# A nanobody against a PqqD family protein from Emticicia

The target is a PqqD family protein from Emticicia, and the sequence shown may be one domain of it. The site lies mostly on its β-strands, with parts of nearby loops and a helix at the rim.

Target sequence: MYAINENRILLTELGDEGILFDLQTNDYVSLNETLFKIMKGIEQGNNIDAIIEQLCNEFQVSEADCRADVNLALTELEAKTYIVKCVS

Starting binder, a 121-residue nanobody (VHH): QVQLVESGGGSVQAGGSLRLSCAASGYTSGIIVVAWFRQAPGKGDERVAVILIPDGKTNYADSVKGRFTISQDNAKNTVYLQMNSLKPEDTALYYCASIDRDSDSGEFQNWGQGTQVTVSS

The predicted pose of the binder on its target:
């Protein structure tokens, strides 16, 4: 279970994509549609399996490929401290 | 290109209020982030407030939280900083900056010249 690190970033929607403002670096980062949907799902409190299911249906990709991509994205986002693990 | 012009600075007694304006002109439809920074003598720059234009989300430095409010008026292409309960420590040059949509660097590209705020005890 993950949550947005509200001490590190502000997340907002821009069309079908999103932007992230990094409160430490004073830089913005564009999020492509896939990455934005992952982060929005986390912000809404969805578990990772629910996010993967939504993405697989929306983009018509296999569950295995989608899961691999989502797990890689989560690893990178956590390494940047944009998301944090939490206990449900 | 975008030009930013600040106004509303001046001298005020501690406890007083001022409202700063950051008026944008030029290609303003691309502005996505606006922030207020301040530079006090002998100190580095501090971001005191930021607003994300698409949905109005804001964040404040701990030093001003609860006293300053950033807001936007999209019809006027203007961002405001309402400063209440001012303290001598708020004395600084205040300036706004913006980030344009689709910026390659993600850094603030447009900077105003600033407006001086002086708070006397």
């Amino acid at each position: 279970m993950y949550a947005i690190n509200e001490n590190r970033i502000l997340l907002t929607e821009l069309g079908d994509e999103g932007i992230l403002f990094d409160l430490q670096t004073n830089d913005y980062v564009s999020l492509n549609e896939t990455l934005f949907k992952i982060m929005k799902g986390i912000e809404q409190g969805n578990n990772i399996d629910a996010i993967i299911e939504q993405l697989c249906n929306e983009f018509q990709v296999s569950e295995a490929d989608c899961r691999a991509d989502v797990n890689l994205a989560l690893t990178e986002l956590e390494a940047k401290t944009y998301i944090v693990k939490c206990v449900s | 290109q975008v030009q930013l012009v600040e106004s509303g600075g001046g001298s005020v007694q501690a406890g007083g209020s001022l409202r700063l304006s950051c008026a944008a002109s030029g290609y303003t439809s691309g502005i996505i982030v606006v922030a207020w920074f301040r530079q006090a003598p002998g100190k580095g720059d501090e971001r005191v407030a930021v607003i994300l234009i698409p949905d109005g989300k804001t964040n404040y430095a701990d030093s001003v939280k609860g006293r300053f409010t950033i807001s936007q008026d999209n019809a006027k292409n203007t961002v405001y900083l309402q400063m209440n309960s001012l303290k001598p420590e708020d004395t600084a040059l205040y300036y706004c900056a913006s980030i344009d949509r689709d910026s390659d660097s993600g850094e603030f590209q447009n900077w105003g010249q600033g407006t001086q705020v002086t708070v006397s005890s």

Numbering runs sequentially along each chain and follows no antibody scheme. Nothing here is measured: every structure and outcome is a computed prediction.

At the start, the binder's CDR2 lies over target L10, L11 and T12, CDR3 reaches target L14, N26 and Y28, and all three CDR loops meet at target F21. Each mutant is made from the best design so far, the baseline, and compared with it. Replacements are always in the binder.

## Across the CDR loops

Q: Which direction does affinity move with P54->E in CDR2, plus D100->T and F108->W in CDR3?

A: Downward, the prediction says. P54 rests against target T12, whereas E54 only skims that strand, and T100 gives up a faint touch on target Y28. W108 keeps the contacts with target F21 and N26 and adds a hydrogen bond to N26. Elsewhere, contacts with target I19 and L14 go, as does the backbone hydrogen bond between binder G106 and target Y28. No single replacement can be blamed.

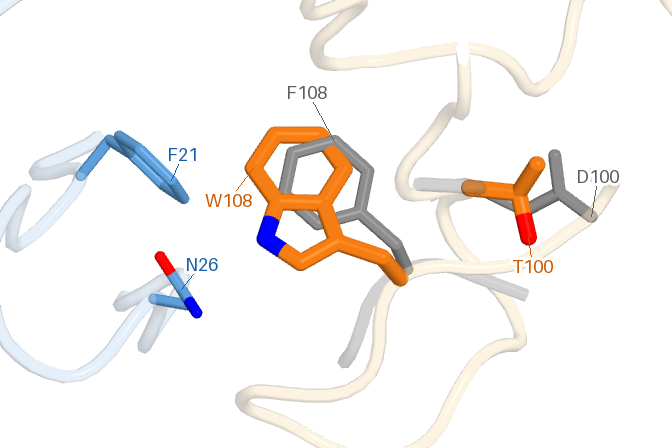
F108->W and D100->T near target F21 and N26, with the old binder laid onto the new pose, old side chains in gray, new ones in orange and target residues in blue. Here and below, any dashes link polar atoms that lie close in one sampled model; the text goes by what most predictions agree on, which may be fewer bonds.

Q: Is R101->L in CDR3 an upgrade or a downgrade?

A: A predicted upgrade, and it becomes the baseline. Both side chains lie against target L14, but with leucine the backbone also hydrogen-bonds to target Y28. A compact nonpolar group probably suits L14 better than a long charged one, and may let the loop settle closer.

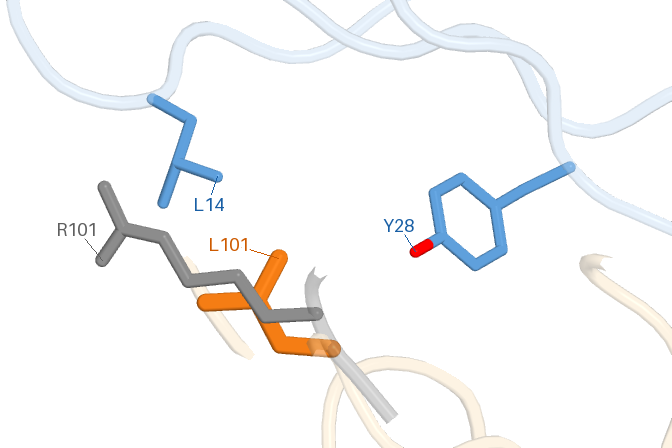
R101->L beside target L14 and Y28.

Q: How does the L52->R mutant bind compared with the baseline?

A: Far more weakly, by prediction. L52 in CDR2 nestles among target L10, T12 and F21, and with arginine the binder cannot be placed reliably. A likely reason is that this largely nonpolar patch offers neither room nor a partner for the charge.

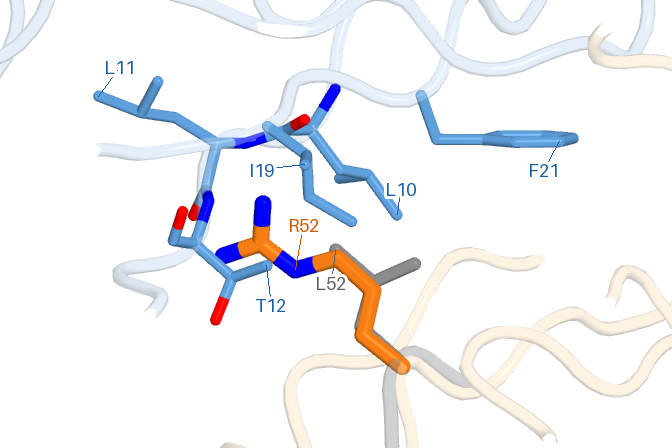
L52->R, laid onto the earlier design's pose, among target L10, T12, I19 and F21.

Q: What is the call on G30->S in CDR1: keep, cut, or indifferent?

A: Indifferent; predicted binding is about flat, and glycine stays. Neither residue makes lasting contact with the target, so the added hydroxyl has no evident partner there.

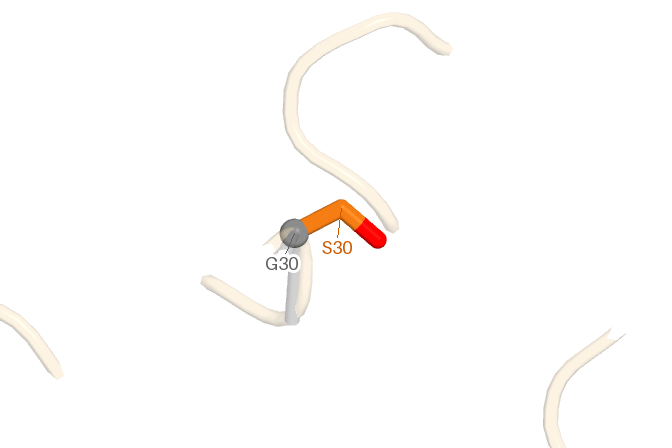
G30->S, with no target residue close enough to be drawn.

Q: Which way does affinity move with S103->L in CDR3?

A: Nowhere much in the model, so serine stays. Either residue only grazes target Y28. Binder L101 gains contact with that ring, but without a clear benefit.

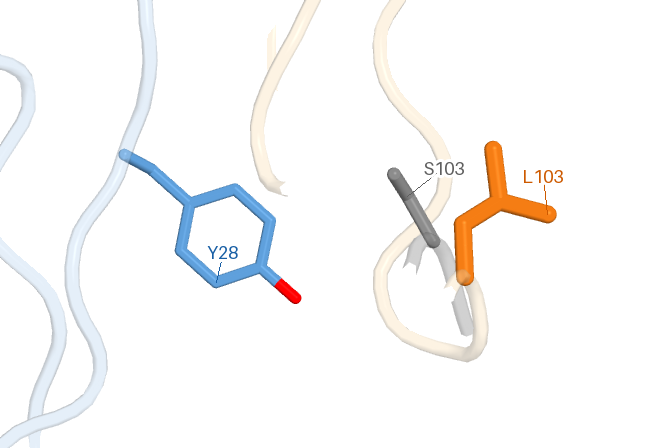
S103->L near target Y28.

## CDR2 and the nonpolar face

Q: Is N59->T in CDR2 an upgrade or a downgrade?

A: A large predicted downgrade. Both residues lie against target L10 and L23, so the contacts do not explain it. Threonine branches right beside the backbone, and that shape may fit poorly here.

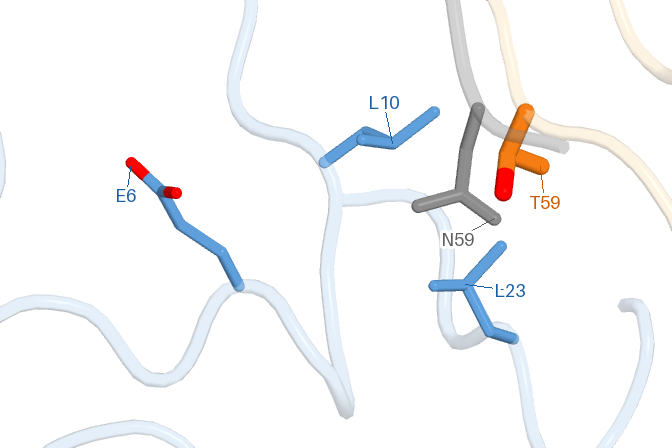
N59->T with target E6, L10 and L23.

Q: How does the P54->W mutant compare with the baseline?

A: It is expected to bind more weakly. In this baseline, proline just brushes target T12, E13 and L14. Tryptophan leans on L14, and binder F37 reaches target N26, but binder D55 stops resting against T12. The bulky ring may displace the tip of CDR2.

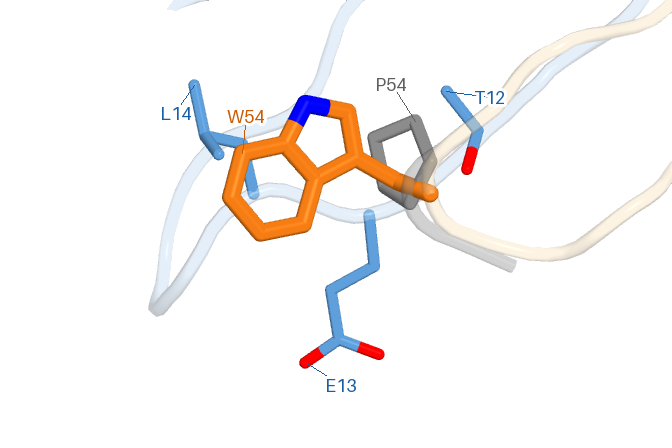
P54->W beside target T12, E13 and L14.

Q: Keep, cut, or indifferent for I32->N in CDR1 with I99->Y and S103->R in CDR3?

A: Cut; predicted binding worsens sharply, and no trustworthy arrangement of the complex emerges. In the baseline, I32 touches target I19, I99 sits against target F21 and Y28, and S103 is marginal. Making one nonpolar contact polar while enlarging another could spoil the fit, though the replacements cannot be judged separately.

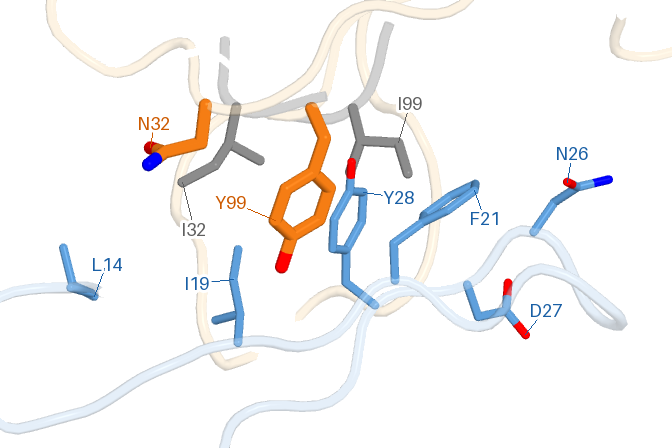
I99->Y and I32->N near target I19, F21 and Y28.

Q: Which direction does affinity take with L52->F?

A: Steeply downward, as computed. Leucine fits among target L10, T12 and F21, while phenylalanine leaves the binder's placement uncertain. Being nonpolar is apparently not enough, and the rigid ring is probably too large.

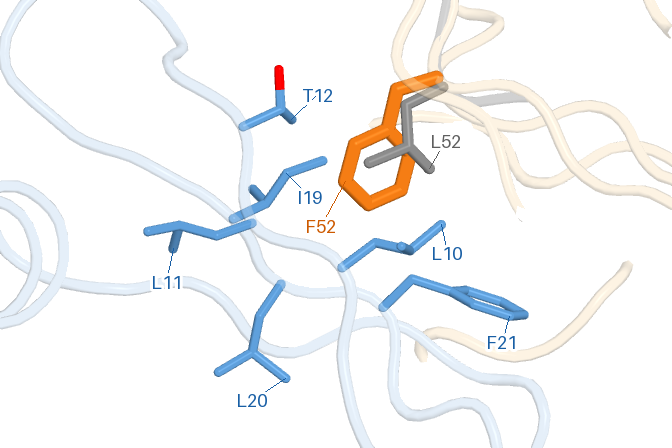
L52->F among target L10, T12, I19 and F21.

Q: Is L52->N an upgrade or a downgrade?

A: A predicted downgrade. Asparagine stays against target L10 and T12 and hydrogen-bonds to T12, but loses F21, while binder L101 leaves target L14. It is close to leucine in size, yet its polar bond seems not to repay the lost nonpolar contact.

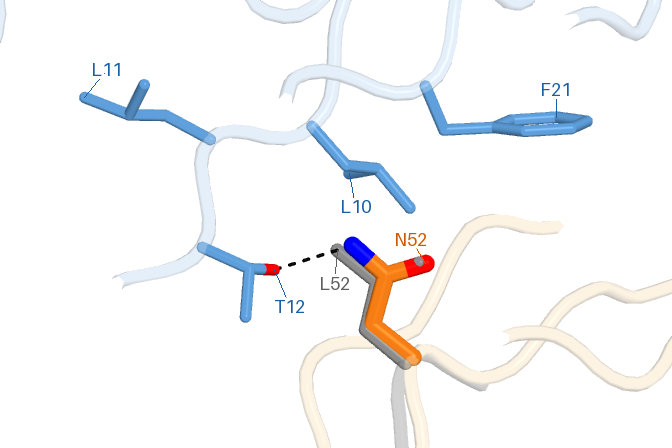
L52->N with target L10, T12 and F21.

Q: How does the L52->Q mutant bind next to the baseline?

A: Much more weakly in the model. Glutamine touches target L10 and hydrogen-bonds to its backbone and to T12. Again the F21 contact disappears, and binder L101 loses target L14. New hydrogen bonds can be a poor trade, since polar groups must give up water to form them.

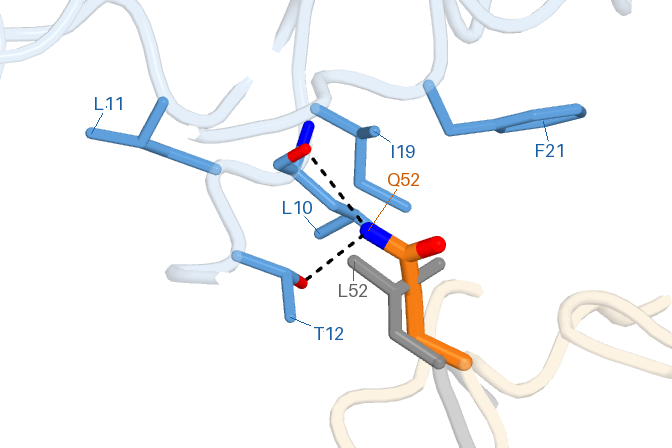
L52->Q with target L10, T12 and F21.

## Around target F21 and L11

Q: What is the call on F108->Q in CDR3: keep, cut, or indifferent?

A: Cut; modelled binding worsens. Phenylalanine rests against target F21 and N26, whereas glutamine finds no stable contact. The backbone bond from binder G106 to target Y28 also goes, suggesting that the ring helps hold CDR3 in place.

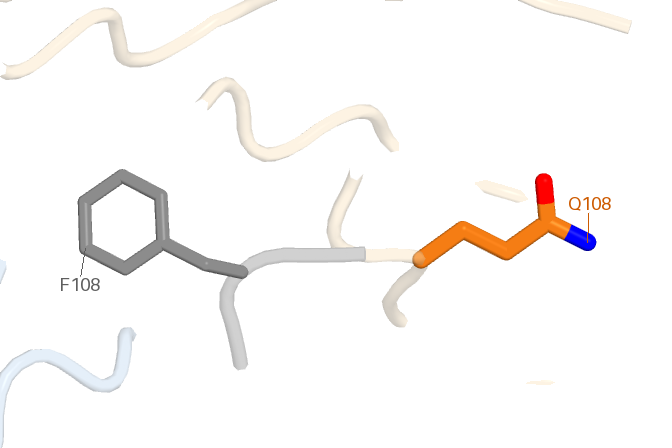
F108->Q, with the old binder laid onto the new pose and no target residue near enough to draw.

Q: Where does affinity go with K57->L in CDR2?

A: Downward, by prediction. Lysine lies against target L11, hydrogen-bonds to its backbone and forms a salt bridge with target E43. Leucine trades these for contact with target L10. It also removes a positive charge near target K40, but that relief apparently does not compensate.

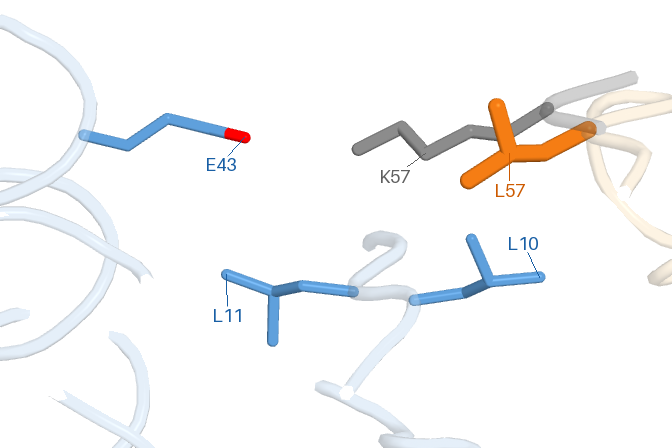
K57->L near target L10, L11 and E43.

Q: Is F108->Y an upgrade or a downgrade?

A: A computed downgrade. Tyrosine keeps target N26 but loses F21. Binder V50 also loses F21, and binder I32 and K57 no longer rest against target I19 and L11, respectively. New hydrogen bonds join binder N59 to the backbone of target E6, and the backbone of binder S103 to target Y28. The hydroxyl may shift the binder at the cost of its nonpolar fit.

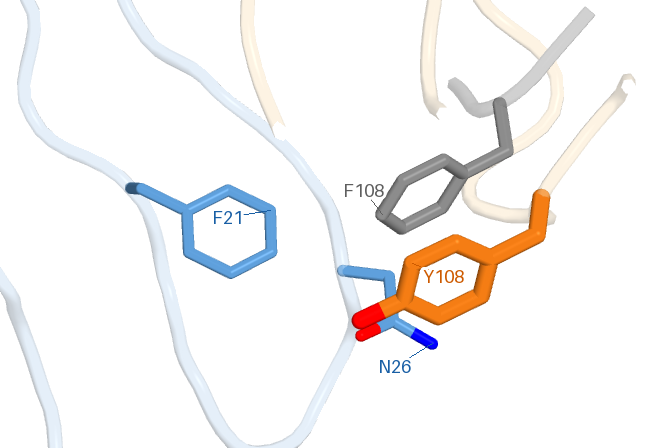
F108->Y beside target F21 and N26.

Q: How does V50->M in CDR2 compare with the baseline?

A: The mutant is predicted to bind far more weakly. Methionine touches target F21 as valine does, but binder L52 loses F21 and binder N59 loses target L10. The longer chain seems to keep its own contact by crowding out its neighbours.

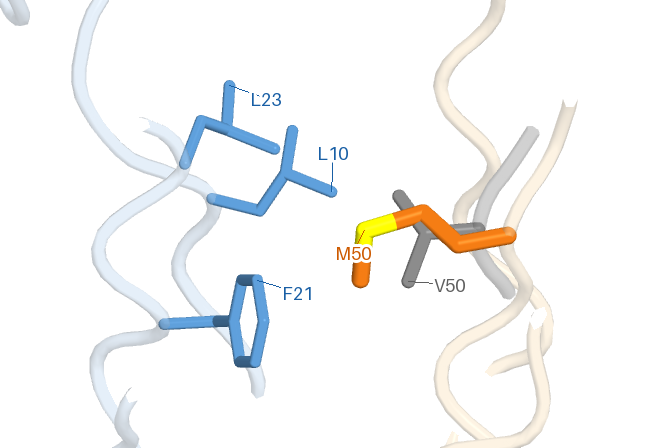
V50->M with target L10, F21 and L23.

## Along the target's T12 and Y28 strands

Q: Keep, cut, or indifferent for L52->I, P54->L and G56->S together in CDR2?

A: Keep; predicted binding improves, and all three enter the baseline. I52 preserves the contacts with target L10, T12 and F21. L54 settles against T12, which proline only brushes, while position 56 still has no lasting contact. Binder I32 leaves target I19, and binder K57 no longer leans on target L11 or sits near the like-charged K40. A snugger nonpolar fit around T12 is plausible, but no replacement can take the credit alone.

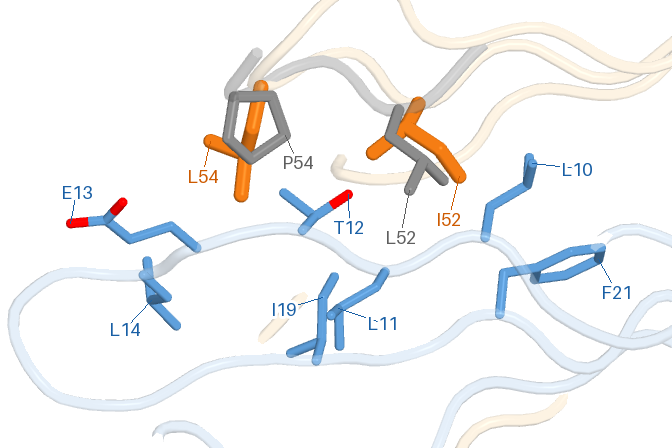
L52->I and P54->L near target L10, T12, L14 and F21.

Q: Which direction does affinity move with N59->D?

A: It stays about put in the model, and asparagine remains. Both residues touch target L23, although binder R47 no longer rests against that leucine in the mutant. Aspartate has nearly the shape of asparagine, so, given the threonine result, shape may matter more here than charge.

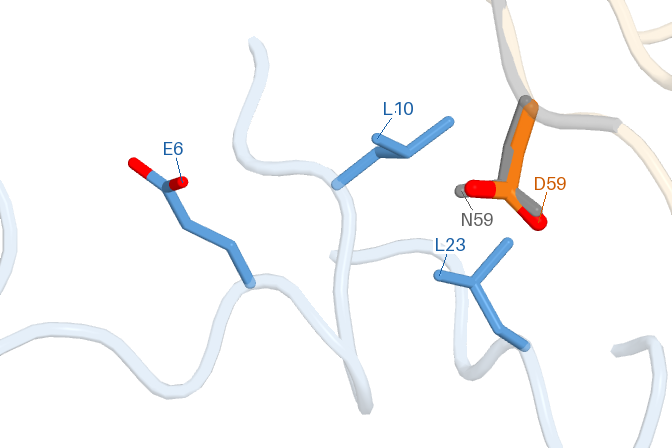
N59->D with target E6, L10 and L23.

Q: Is G106->T in CDR3 an upgrade or a downgrade?

A: A predicted upgrade, carried into the baseline. The backbone hydrogen bond with target Y28 survives, and threonine adds side-chain contact with Y28 that glycine cannot offer. Binder L101 also gains contact with target L14 and Y28. The loop appears to close more fully around the tyrosine.

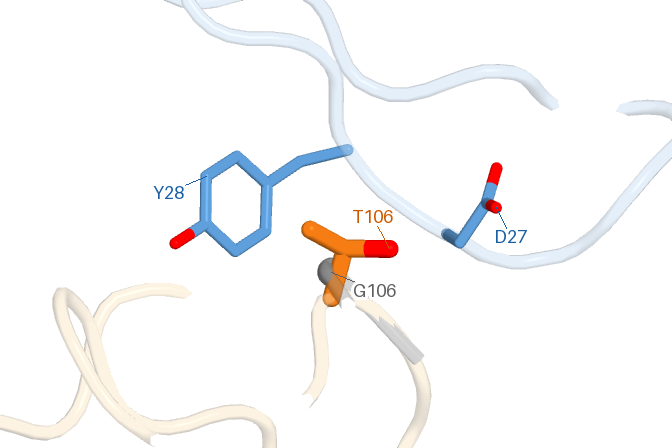
G106->T beside target D27 and Y28.

Q: How does the K57->Y mutant bind compared with the baseline?

A: Far more weakly, by prediction, with no dependable placement on the target. Lysine bonds to the backbone of target L11 and pairs with E43. Tyrosine, like leucine, lacks the charge for that salt bridge, and its bulk may be a further burden.

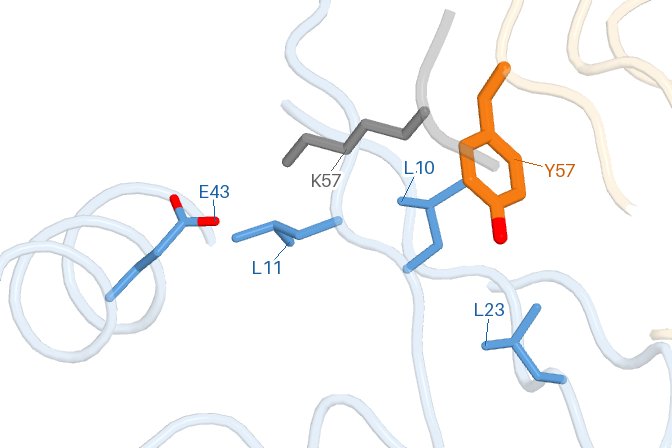
K57->Y near target L10, L11, L23 and E43.

## The whole interface

The best design carries L52->I, P54->L, G56->S, R101->L and G106->T. It is predicted to bind far better than the start, and its interface is modelled with confidence.

Final sequence: QVQLVESGGGSVQAGGSLRLSCAASGYTSGIIVVAWFRQAPGKGDERVAVIIILDSKTNYADSVKGRFTISQDNAKNTVYLQMNSLKPEDTALYYCASIDLDSDSTEFQNWGQGTQVTVSS

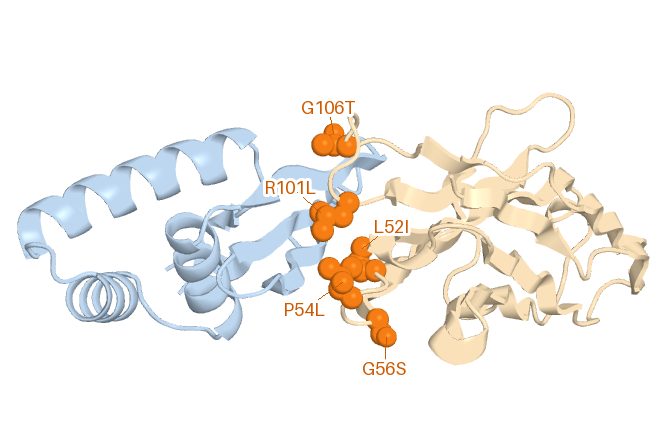
The whole final complex, with the target in pale blue, the binder in pale orange and side chains that differ from the start as orange spheres.

The predictions favor a closely fitted nonpolar surface around target F21, supplied by binder V33, V50, I52, I99 and F108. Position 52 suits leucine or isoleucine, position 50 a short branched chain, and position 108 a plain phenyl ring. Toward target L14 and Y28, they favor leucine at binder position 101 and threonine at 106, with the backbone bond to Y28 intact.

At the rim, they favor keeping the polar partners: binder K57 for target E43 and the L11 backbone, and asparagine or aspartate at 59 beside target L23. Binder D55 bonds to target T12, and binder R47 to target L23 and N26, though neither is tested by replacement.

The changes to avoid, by these predictions, are charged, polar or aromatic side chains at binder position 52, a longer chain at 50, tryptophan at 54, loss of the positive charge at 57, threonine at 59, and glutamine or tyrosine at 108. On this face, an added hydrogen bond is not expected to make up for lost contact with target F21.